# Edits to a Minibinder Against a Winged Helix-Turn-Helix Protein

The target was a winged helix-turn-helix domain-containing protein from the bacterium Sunxiuqinia dokdonensis; the sequence used may be one domain of it. Folds of this family are best known for binding DNA.

Target sequence: MIKADIGNTAGRIWQYLDKNGESTLADIKRDLMLRGSAVRMALGWLARENKIFFYGDEDNLSIILLY

The binder was a 79-residue minibinder.

Starting design: SFPKKLKKMVKIIKDLMKKHGVSEKQVPVEVDPNESEAIVLLPLALIIEAAAEASGGKISKKEAKETLEKVMAVFDAND

Backbone model:
Amino acid sequence: MIKADIGNTAGRIWQYLDKNGESTLADIKRDLMLRGSAVRMALGWLARENKIFFYGDEDNLSIILLY
Amino acid sequence: SFPKKLKKMVKIIKDLMKKHGVSEKQVPVEVDPNESEAIVLLPLALIIEAAAEASGGKISKKEAKETLEKVMAVFDAND
């Protein structure tokens, strides 16, 4: 239930990054209308799958897909 | 701040487990001290779900989600 919701959000973020390229946490929050906490849980999911690299300011991370 | 937020988030989870008789031996409430603040919420969310599973239905899906919402609210709060 919780895992499924995080996984679904991770998929949405993956598709967003694939379409838009390198993006910030703020871009993702704004465009997908997600809470920062929801984005961060899903980024954790993608990071555990080795699908993203993130860096920068803790308050506004930069995120790149790893293909 | 973040150390205070982490303490609060962990306490929320531990209080849920105590309320329903789920021991920390069954479901350890531990966060890797090297885990980035940026992604710390994922392990906390997974601990809540594991606790609900270990409870044998005593922690409902609704209560597990409500607890996650409390944890998220602490994380999102302005310092």

The site on the target is formed mostly by helices. It combines nonpolar side chains (Ile2, Ile6, Met41, Leu43, Trp45) with charged ones (Lys3, Asp5, Arg35, Arg40, Arg48), and is bordered by Phe54 on a strand and Glu58 in a loop. The starting design met it with its second and third helices. Leu41, Leu42, Leu46 and Ile48 of the binder supplied nonpolar contacts, while Lys65, Glu69 and Asp76 paired with target charges.

A structure prediction model produced every structure and binding outcome described here; nothing was measured. Each design was compared with the baseline, the best design up to that point.

Design 1 carried the edits p.Glu37Gln/p.Phe75Met. It was predicted to boost binding strongly and became the baseline. Binder Glu37, on helix 2, had sat against target Glu58, a residue of like charge; Gln37 kept that contact without the charge. On helix 3, Met75 stayed against target Arg40, as Phe75 had. Relief of repulsion at Glu58 probably helped, although the two edits were not separated.

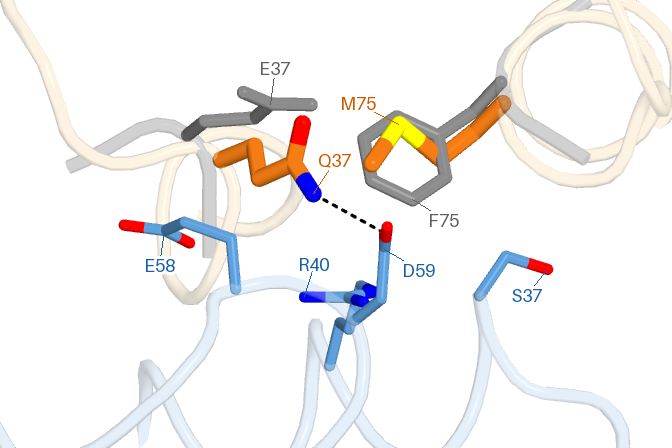
Close-up of p.Glu37Gln/p.Phe75Met with target residues Ser37, Arg40, Glu58 and Asp59; the old side chains are gray, the new ones orange and the target's residues blue. The close-ups each come from a single predicted structure, whose polar contacts are dashed; only those that persist from model to model count as bonds in the text.

Design 2 carried p.Glu49Phe/p.Met72Lys. Binding was predicted to diminish greatly, and the baseline stood. At the end of helix 2, the Glu49 side chain had hydrogen-bonded to the backbone of target Ile2 and Lys3. Met72, on helix 3, had lain against target Arg35, Ser37, Ala38 and Met41. The model found no reliable placement for the variant, so its new contacts are unknown. Phenylalanine cannot replace those hydrogen bonds, and lysine would put a positive charge near Arg35; either may have contributed.

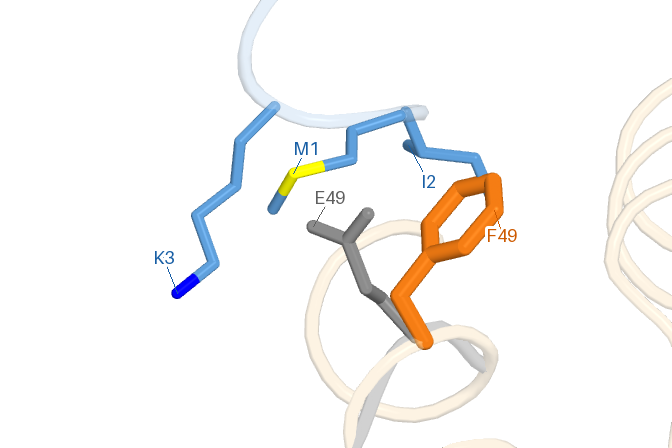
Close-up of p.Glu49Phe, laid onto the earlier design's pose, with target residues Met1, Ile2 and Lys3.

Design 3 carried p.Ser36Phe/p.Ile39Phe/p.Lys61Val. It was predicted to diminish binding, so none of its edits was kept. Phe36, in the loop before helix 2, gained contact with target Phe54. Phe39 kept the Gly44 and Phe54 contacts of Ile39 and added Leu43, Ala47 and Leu61. Position 61 had no steady contact before or after. Binder Ala38 lost its contact with Phe54, but the larger overall contact surface leaves the decline unexplained.

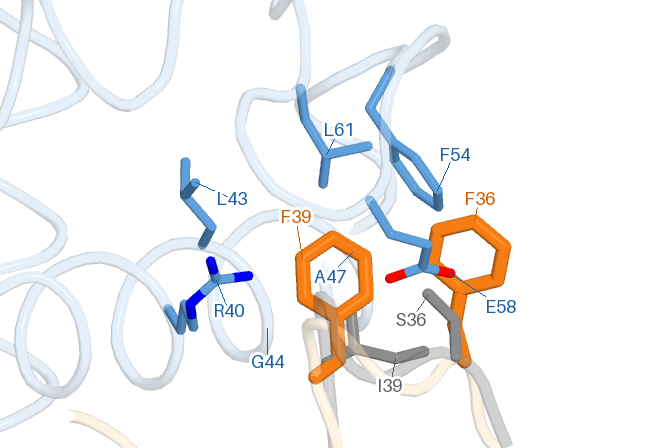
Close-up of p.Ser36Phe and p.Ile39Phe with target residues Arg40, Leu43, Gly44, Ala47, Phe54, Glu58 and Leu61.

Design 4 carried p.Ala45Ile/p.Leu46Tyr/p.Ile48Tyr, all on helix 2. A large drop in binding was predicted, and the baseline was retained. Ile45 now pressed on target Met41, which Ala45 had only grazed. Tyr46 left target Lys3 for Arg48, and Tyr48 lost the contact with Ile2 that Ile48 had made. Nearby, binder Leu42 lost target Ile6, and binder Ala38 lost Phe54 and Leu61. The added bulk was probably poorly accommodated, though no single edit can be blamed.

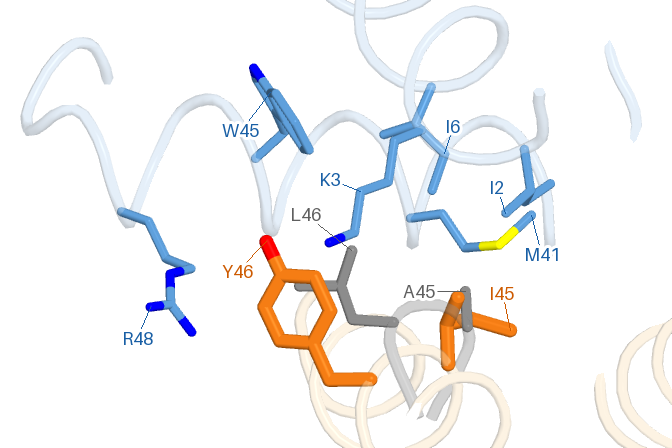
Close-up of p.Ala45Ile and p.Leu46Tyr with target residues Ile2, Lys3, Ile6, Met41, Trp45 and Arg48.

Design 5 carried p.Ile39Lys/p.Ile48Val. This pair was predicted to boost binding, and both edits entered the baseline. Lys39 kept the contact with target Phe54 but gave up Gly44. Val48, slightly smaller than isoleucine and still nonpolar, stayed against Ile2. Binder Ala38 lost target Leu61. With fewer contacts than before, the interface does not explain the gain.

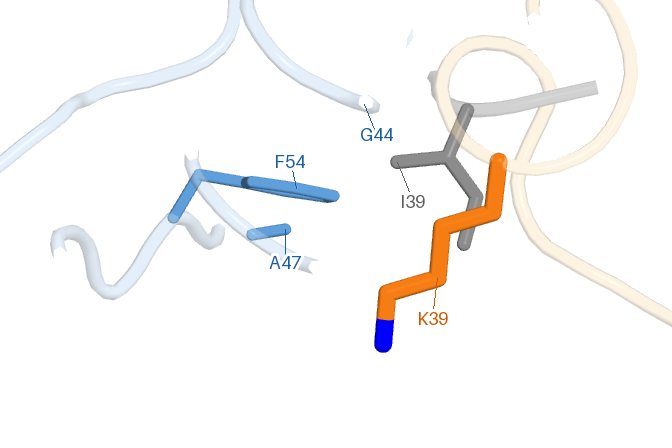
Close-up of p.Ile39Lys with target residues Gly44, Ala47 and Phe54.

Design 6 carried p.Leu42Gln/p.Glu69Asp. Binding was predicted to fall sharply, and the baseline did not change. Leu42, central on helix 2, had covered target Ile6, Gly44, Trp45 and Arg48; Gln42 reached only Gly44 and Trp45. On helix 3, Glu69 had formed a salt bridge with target Arg35, which the shorter Asp69 lost. Binder Glu49 also exchanged its hydrogen bond to the Ile2 backbone for a salt bridge with Lys3. Lost nonpolar cover and a lost charge pair are both plausible causes.

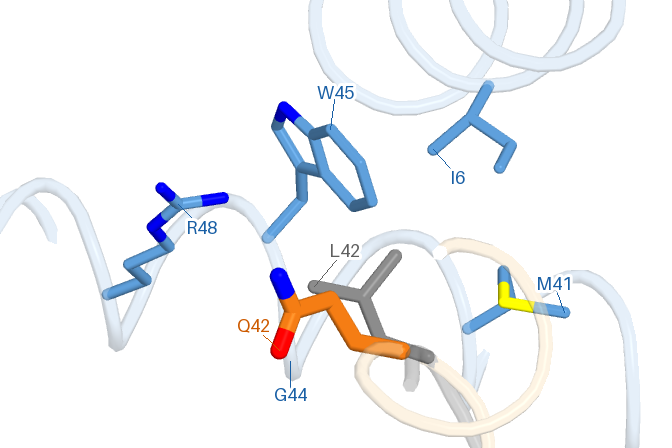
Close-up of p.Leu42Gln with target residues Ile6, Met41, Gly44, Trp45 and Arg48.

Design 7 carried p.Ala38Tyr/p.Ala45Phe/p.Met72Asp. It was predicted to diminish binding severely, leaving the baseline in place. Binder Ala38 had fitted against target Arg40 and Phe54, Ala45 had lain close to Ile2, Ile6 and Met41, and Met72 had covered Arg35, Ser37, Ala38 and Met41. No dependable pose emerged for the variant. Two large rings in place of alanines may have been too bulky, but the effect of each edit is unresolved.

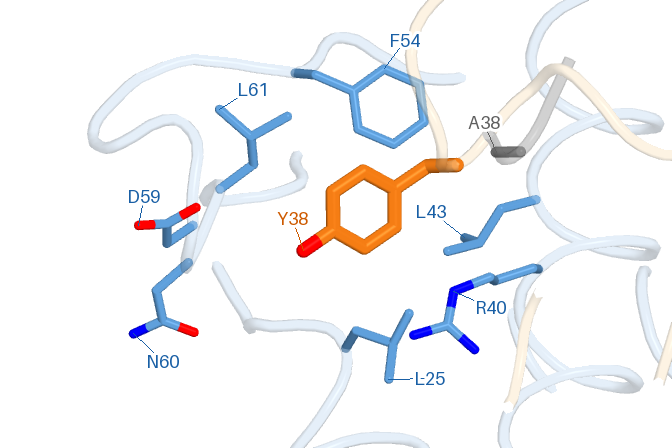
Close-up of p.Ala38Tyr with target residues Leu25, Arg40, Leu43, Phe54, Asp59, Asn60 and Leu61.

Design 8 carried p.Ala45Trp/p.Glu49Trp. The prediction was again for much weaker binding, and neither edit was adopted. Ala45 had only brushed target Ile2, Ile6 and Met41, while the Glu49 side chain had hydrogen-bonded to the backbone of Ile2 and Lys3. The variant's placement was too uncertain to read contacts from. Tryptophan is far larger than alanine and lacks the carboxylate of glutamate, so lost fit, lost hydrogen bonds or both could account for the result.

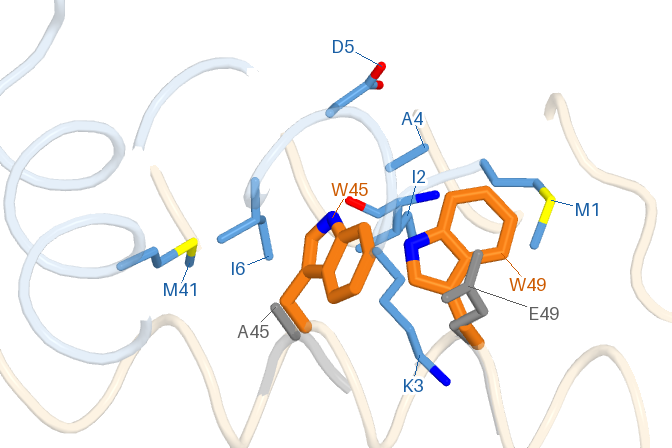
Close-up of p.Ala45Trp and p.Glu49Trp, laid onto the earlier design's pose, with target residues Met1, Ile2, Lys3, Ala4, Asp5, Ile6 and Met41.

Design 9 carried p.Leu41Phe/p.Met72Phe. Predicted binding diminished greatly, and the baseline carried over unaltered. Leu41 had rested on target Ser37, Arg40 and Met41, and Met72 on Arg35, Ser37, Ala38 and Met41. The model could not place the variant with confidence. Both replacements are nonpolar, so polarity is an unlikely cause; the bulk of the two rings is a more likely one.

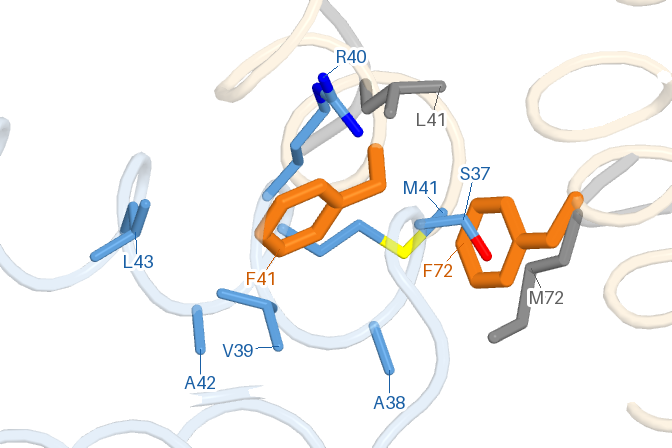
Close-up of p.Leu41Phe and p.Met72Phe, laid onto the earlier design's pose, with target residues Ser37, Ala38, Val39, Arg40, Met41, Ala42 and Leu43.

Design 10 carried p.Pro43Glu/p.Asp76Leu. It was predicted to diminish binding by a wide margin, and the baseline remained. Pro43 had made only slight contact with target Arg48. Asp76, near the end of helix 3, had formed a salt bridge with Arg35 and hydrogen bonds to both the side chain and backbone of Ser37. No trustworthy pose was obtained. Leucine can form none of those polar contacts, which probably mattered, though p.Pro43Glu was not tested separately.

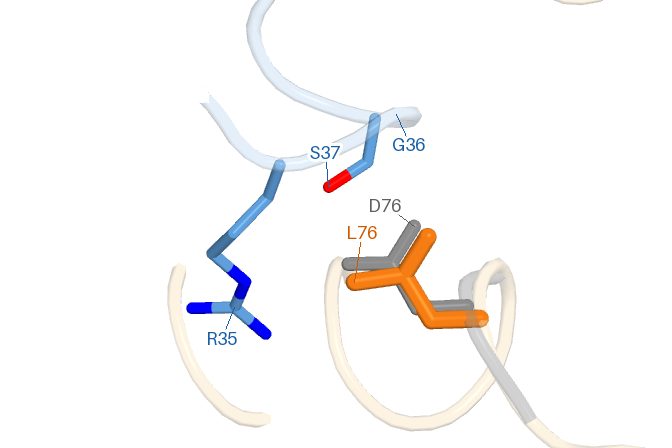
Close-up of p.Asp76Leu, laid onto the earlier design's pose, with target residues Arg35, Gly36 and Ser37.

Design 11 carried p.Leu42Phe/p.Pro43Arg/p.Val48Ile. It was predicted to boost binding, and all three edits joined the baseline, returning position 48 to its starting residue. Phe42 held the same target residues as Leu42: Ile6, Gly44, Trp45 and Arg48. Arg43 made no steady contact, and Ile48 stayed on Ile2. Elsewhere, Lys39 lost Phe54 and binder Ala38 gained Leu43. A larger aromatic surface beside Trp45 may have helped, but the edits were not isolated.

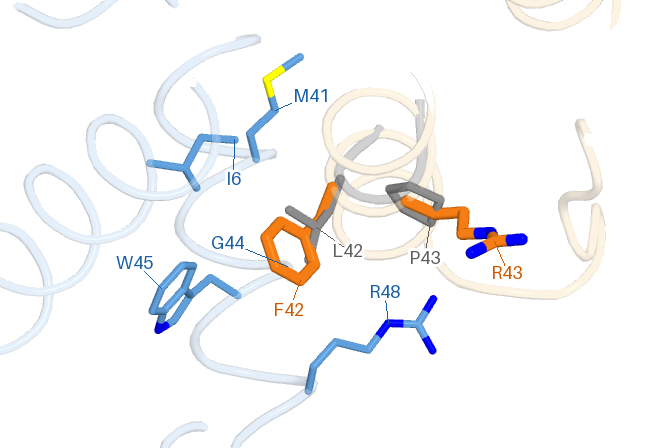
Close-up of p.Leu42Phe and p.Pro43Arg with target residues Ile6, Met41, Gly44, Trp45 and Arg48.

Design 12 carried p.Leu46Phe/p.Asp76Asn. Much weaker binding was predicted, and the baseline was kept. Leu46 had packed against target Lys3; Asp76 had held Arg35 through a salt bridge and Ser37 through hydrogen bonds. The variant had no reliable pose. Asparagine is close to aspartate in size but uncharged, so loss of the charge pair with Arg35 is a likely contributor, alongside an unknown effect at position 46.

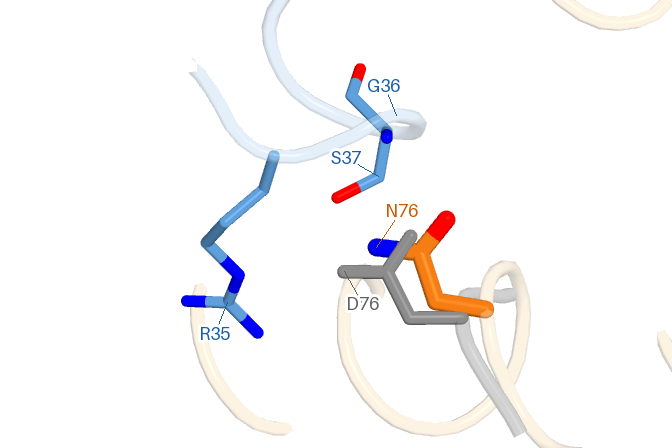
Close-up of p.Asp76Asn, laid onto the earlier design's pose, with target residues Arg35, Gly36 and Ser37.

Design 13 carried p.Ala64Leu/p.Leu68Phe, both on helix 3. It was predicted to diminish binding strongly, and the baseline held. The binder shifted on the target. Phe68 kept Met41 but lost Ile2, and Leu64 found no steady partner. Binder Leu46, Ile48 and Met75 lost their contacts with Lys3, Ile2 and Arg40, respectively. The extra bulk on this helix probably displaced the binder.

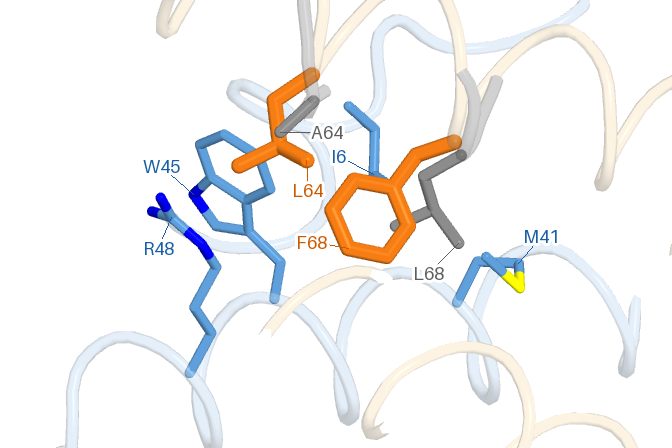
Close-up of p.Leu68Phe and p.Ala64Leu, with the old binder laid onto the new pose and target residues Ile6, Met41, Trp45 and Arg48.

Design 14 carried p.Lys39Leu/p.Ala64Ser/p.Asp76Thr. Its binding, too, was predicted to be far weaker, and the baseline was not replaced. Lys39 had lain against target Ala47, Ala64 had grazed Ile2, and Asp76 had engaged Arg35 and Ser37. Again, no firm pose resulted. Threonine can hydrogen-bond but has no charge to pair with Arg35, a probable but unisolated cause.

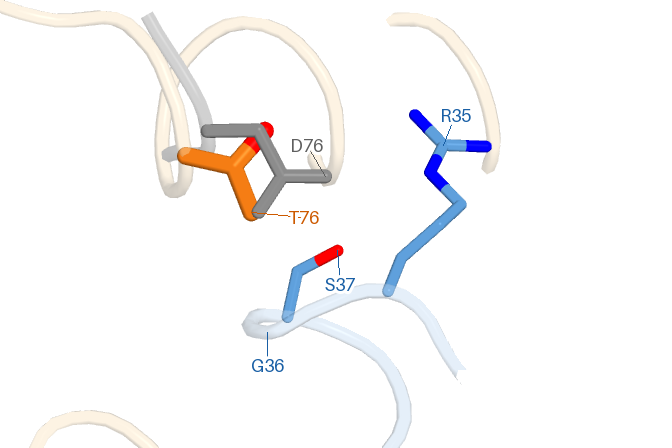
Close-up of p.Asp76Thr, laid onto the earlier design's pose, with target residues Arg35, Gly36 and Ser37.

Design 15 carried p.Ala45Gly/p.Lys65Arg. Predicted binding was essentially unchanged, and the baseline was retained. Gly45 only skimmed target Met41, where Ala45 had packed. On helix 3, Arg65 preserved the salt bridge of Lys65 with Asp5 and added a hydrogen bond to the Met1 backbone. Binder Met75 lost Arg40. Keeping the positive charge opposite Asp5 probably helped preserve binding.

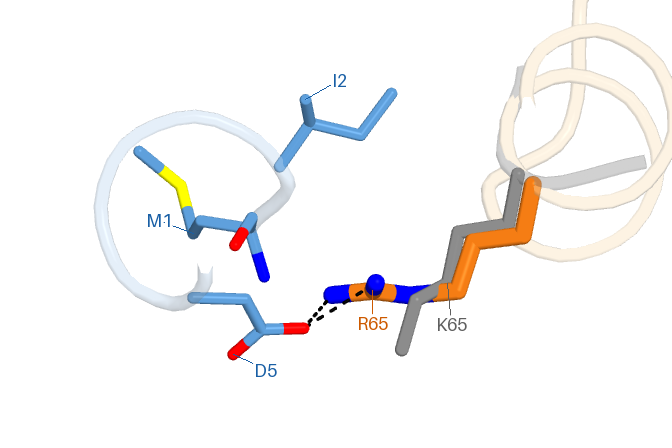
Close-up of p.Lys65Arg with target residues Met1, Ile2 and Asp5.

Design 16 carried p.Arg43Glu/p.Leu68Tyr. It was predicted to diminish binding, and the baseline was left as it was. Glu43 formed a salt bridge with target Arg48, where Arg43 had no steady partner. Tyr68 kept Ile2 and Met41 and added Ile6. Both positions gained contacts, so the contacts do not explain the decline.

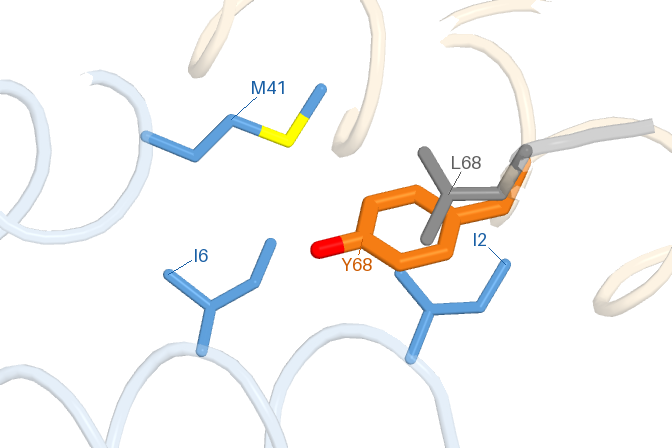
Close-up of p.Leu68Tyr with target residues Ile2, Ile6 and Met41.

The best design overall was the baseline set by design 11, with predicted binding far stronger than that of the starting design. It differed from the start by p.Glu37Gln/p.Ile39Lys/p.Leu42Phe/p.Pro43Arg/p.Phe75Met.

Final design: SFPKKLKKMVKIIKDLMKKHGVSEKQVPVEVDPNESQAKVLFRLALIIEAAAEASGGKISKKEAKETLEKVMAVMDAND

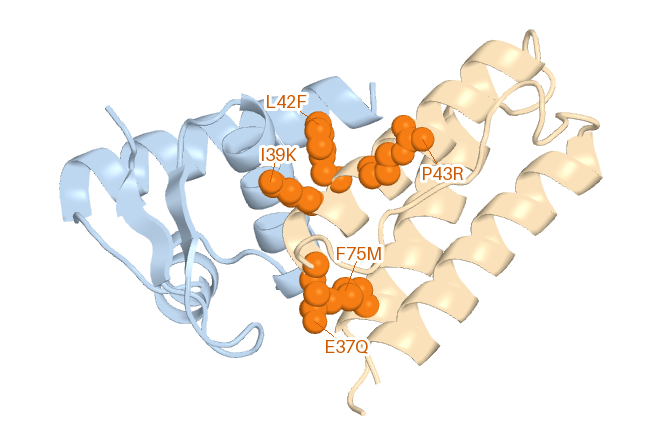
The whole final complex, with the target in pale blue, the binder in pale orange and the side chains that differ from the start as orange spheres.

What this target wants from a binder can be stated only as what the predictions favored, since every design combined edits. At the nonpolar center, they favored a large nonpolar residue at position 42, facing Ile6 and Trp45: phenylalanine appeared in a gain, glutamine in a large loss. Leucine at 41, 46 and 68 and methionine at 72 were best left alone, as every replacement tried there, including aromatic ones, accompanied a decline. Position 48 accepted isoleucine or valine against Ile2, but tyrosine came with a loss.

Charge mattered around the edges. Asp76, facing Arg35 and Ser37, had the most consistent record: leucine, asparagine and threonine each accompanied a large loss. Glu69 also paired with Arg35, and its one shortening to aspartate coincided with a decline. Glu49 suited the backbone at Ile2 and Lys3 better than phenylalanine or tryptophan did. A positive residue at 65, lysine or arginine, matched Asp5, while neutral glutamine at 37 was favored over glutamate near Glu58.

Small residues appeared to suit positions 38 and 45, where bulky replacements came only with large losses; glycine at 45 was tolerated. Lysine at 39 was favored over phenylalanine or leucine, for reasons the contacts do not show. The main things to avoid were therefore added bulk where the helices sit close to the target, loss of the acidic groups facing Arg35, and negative charge beside Glu58.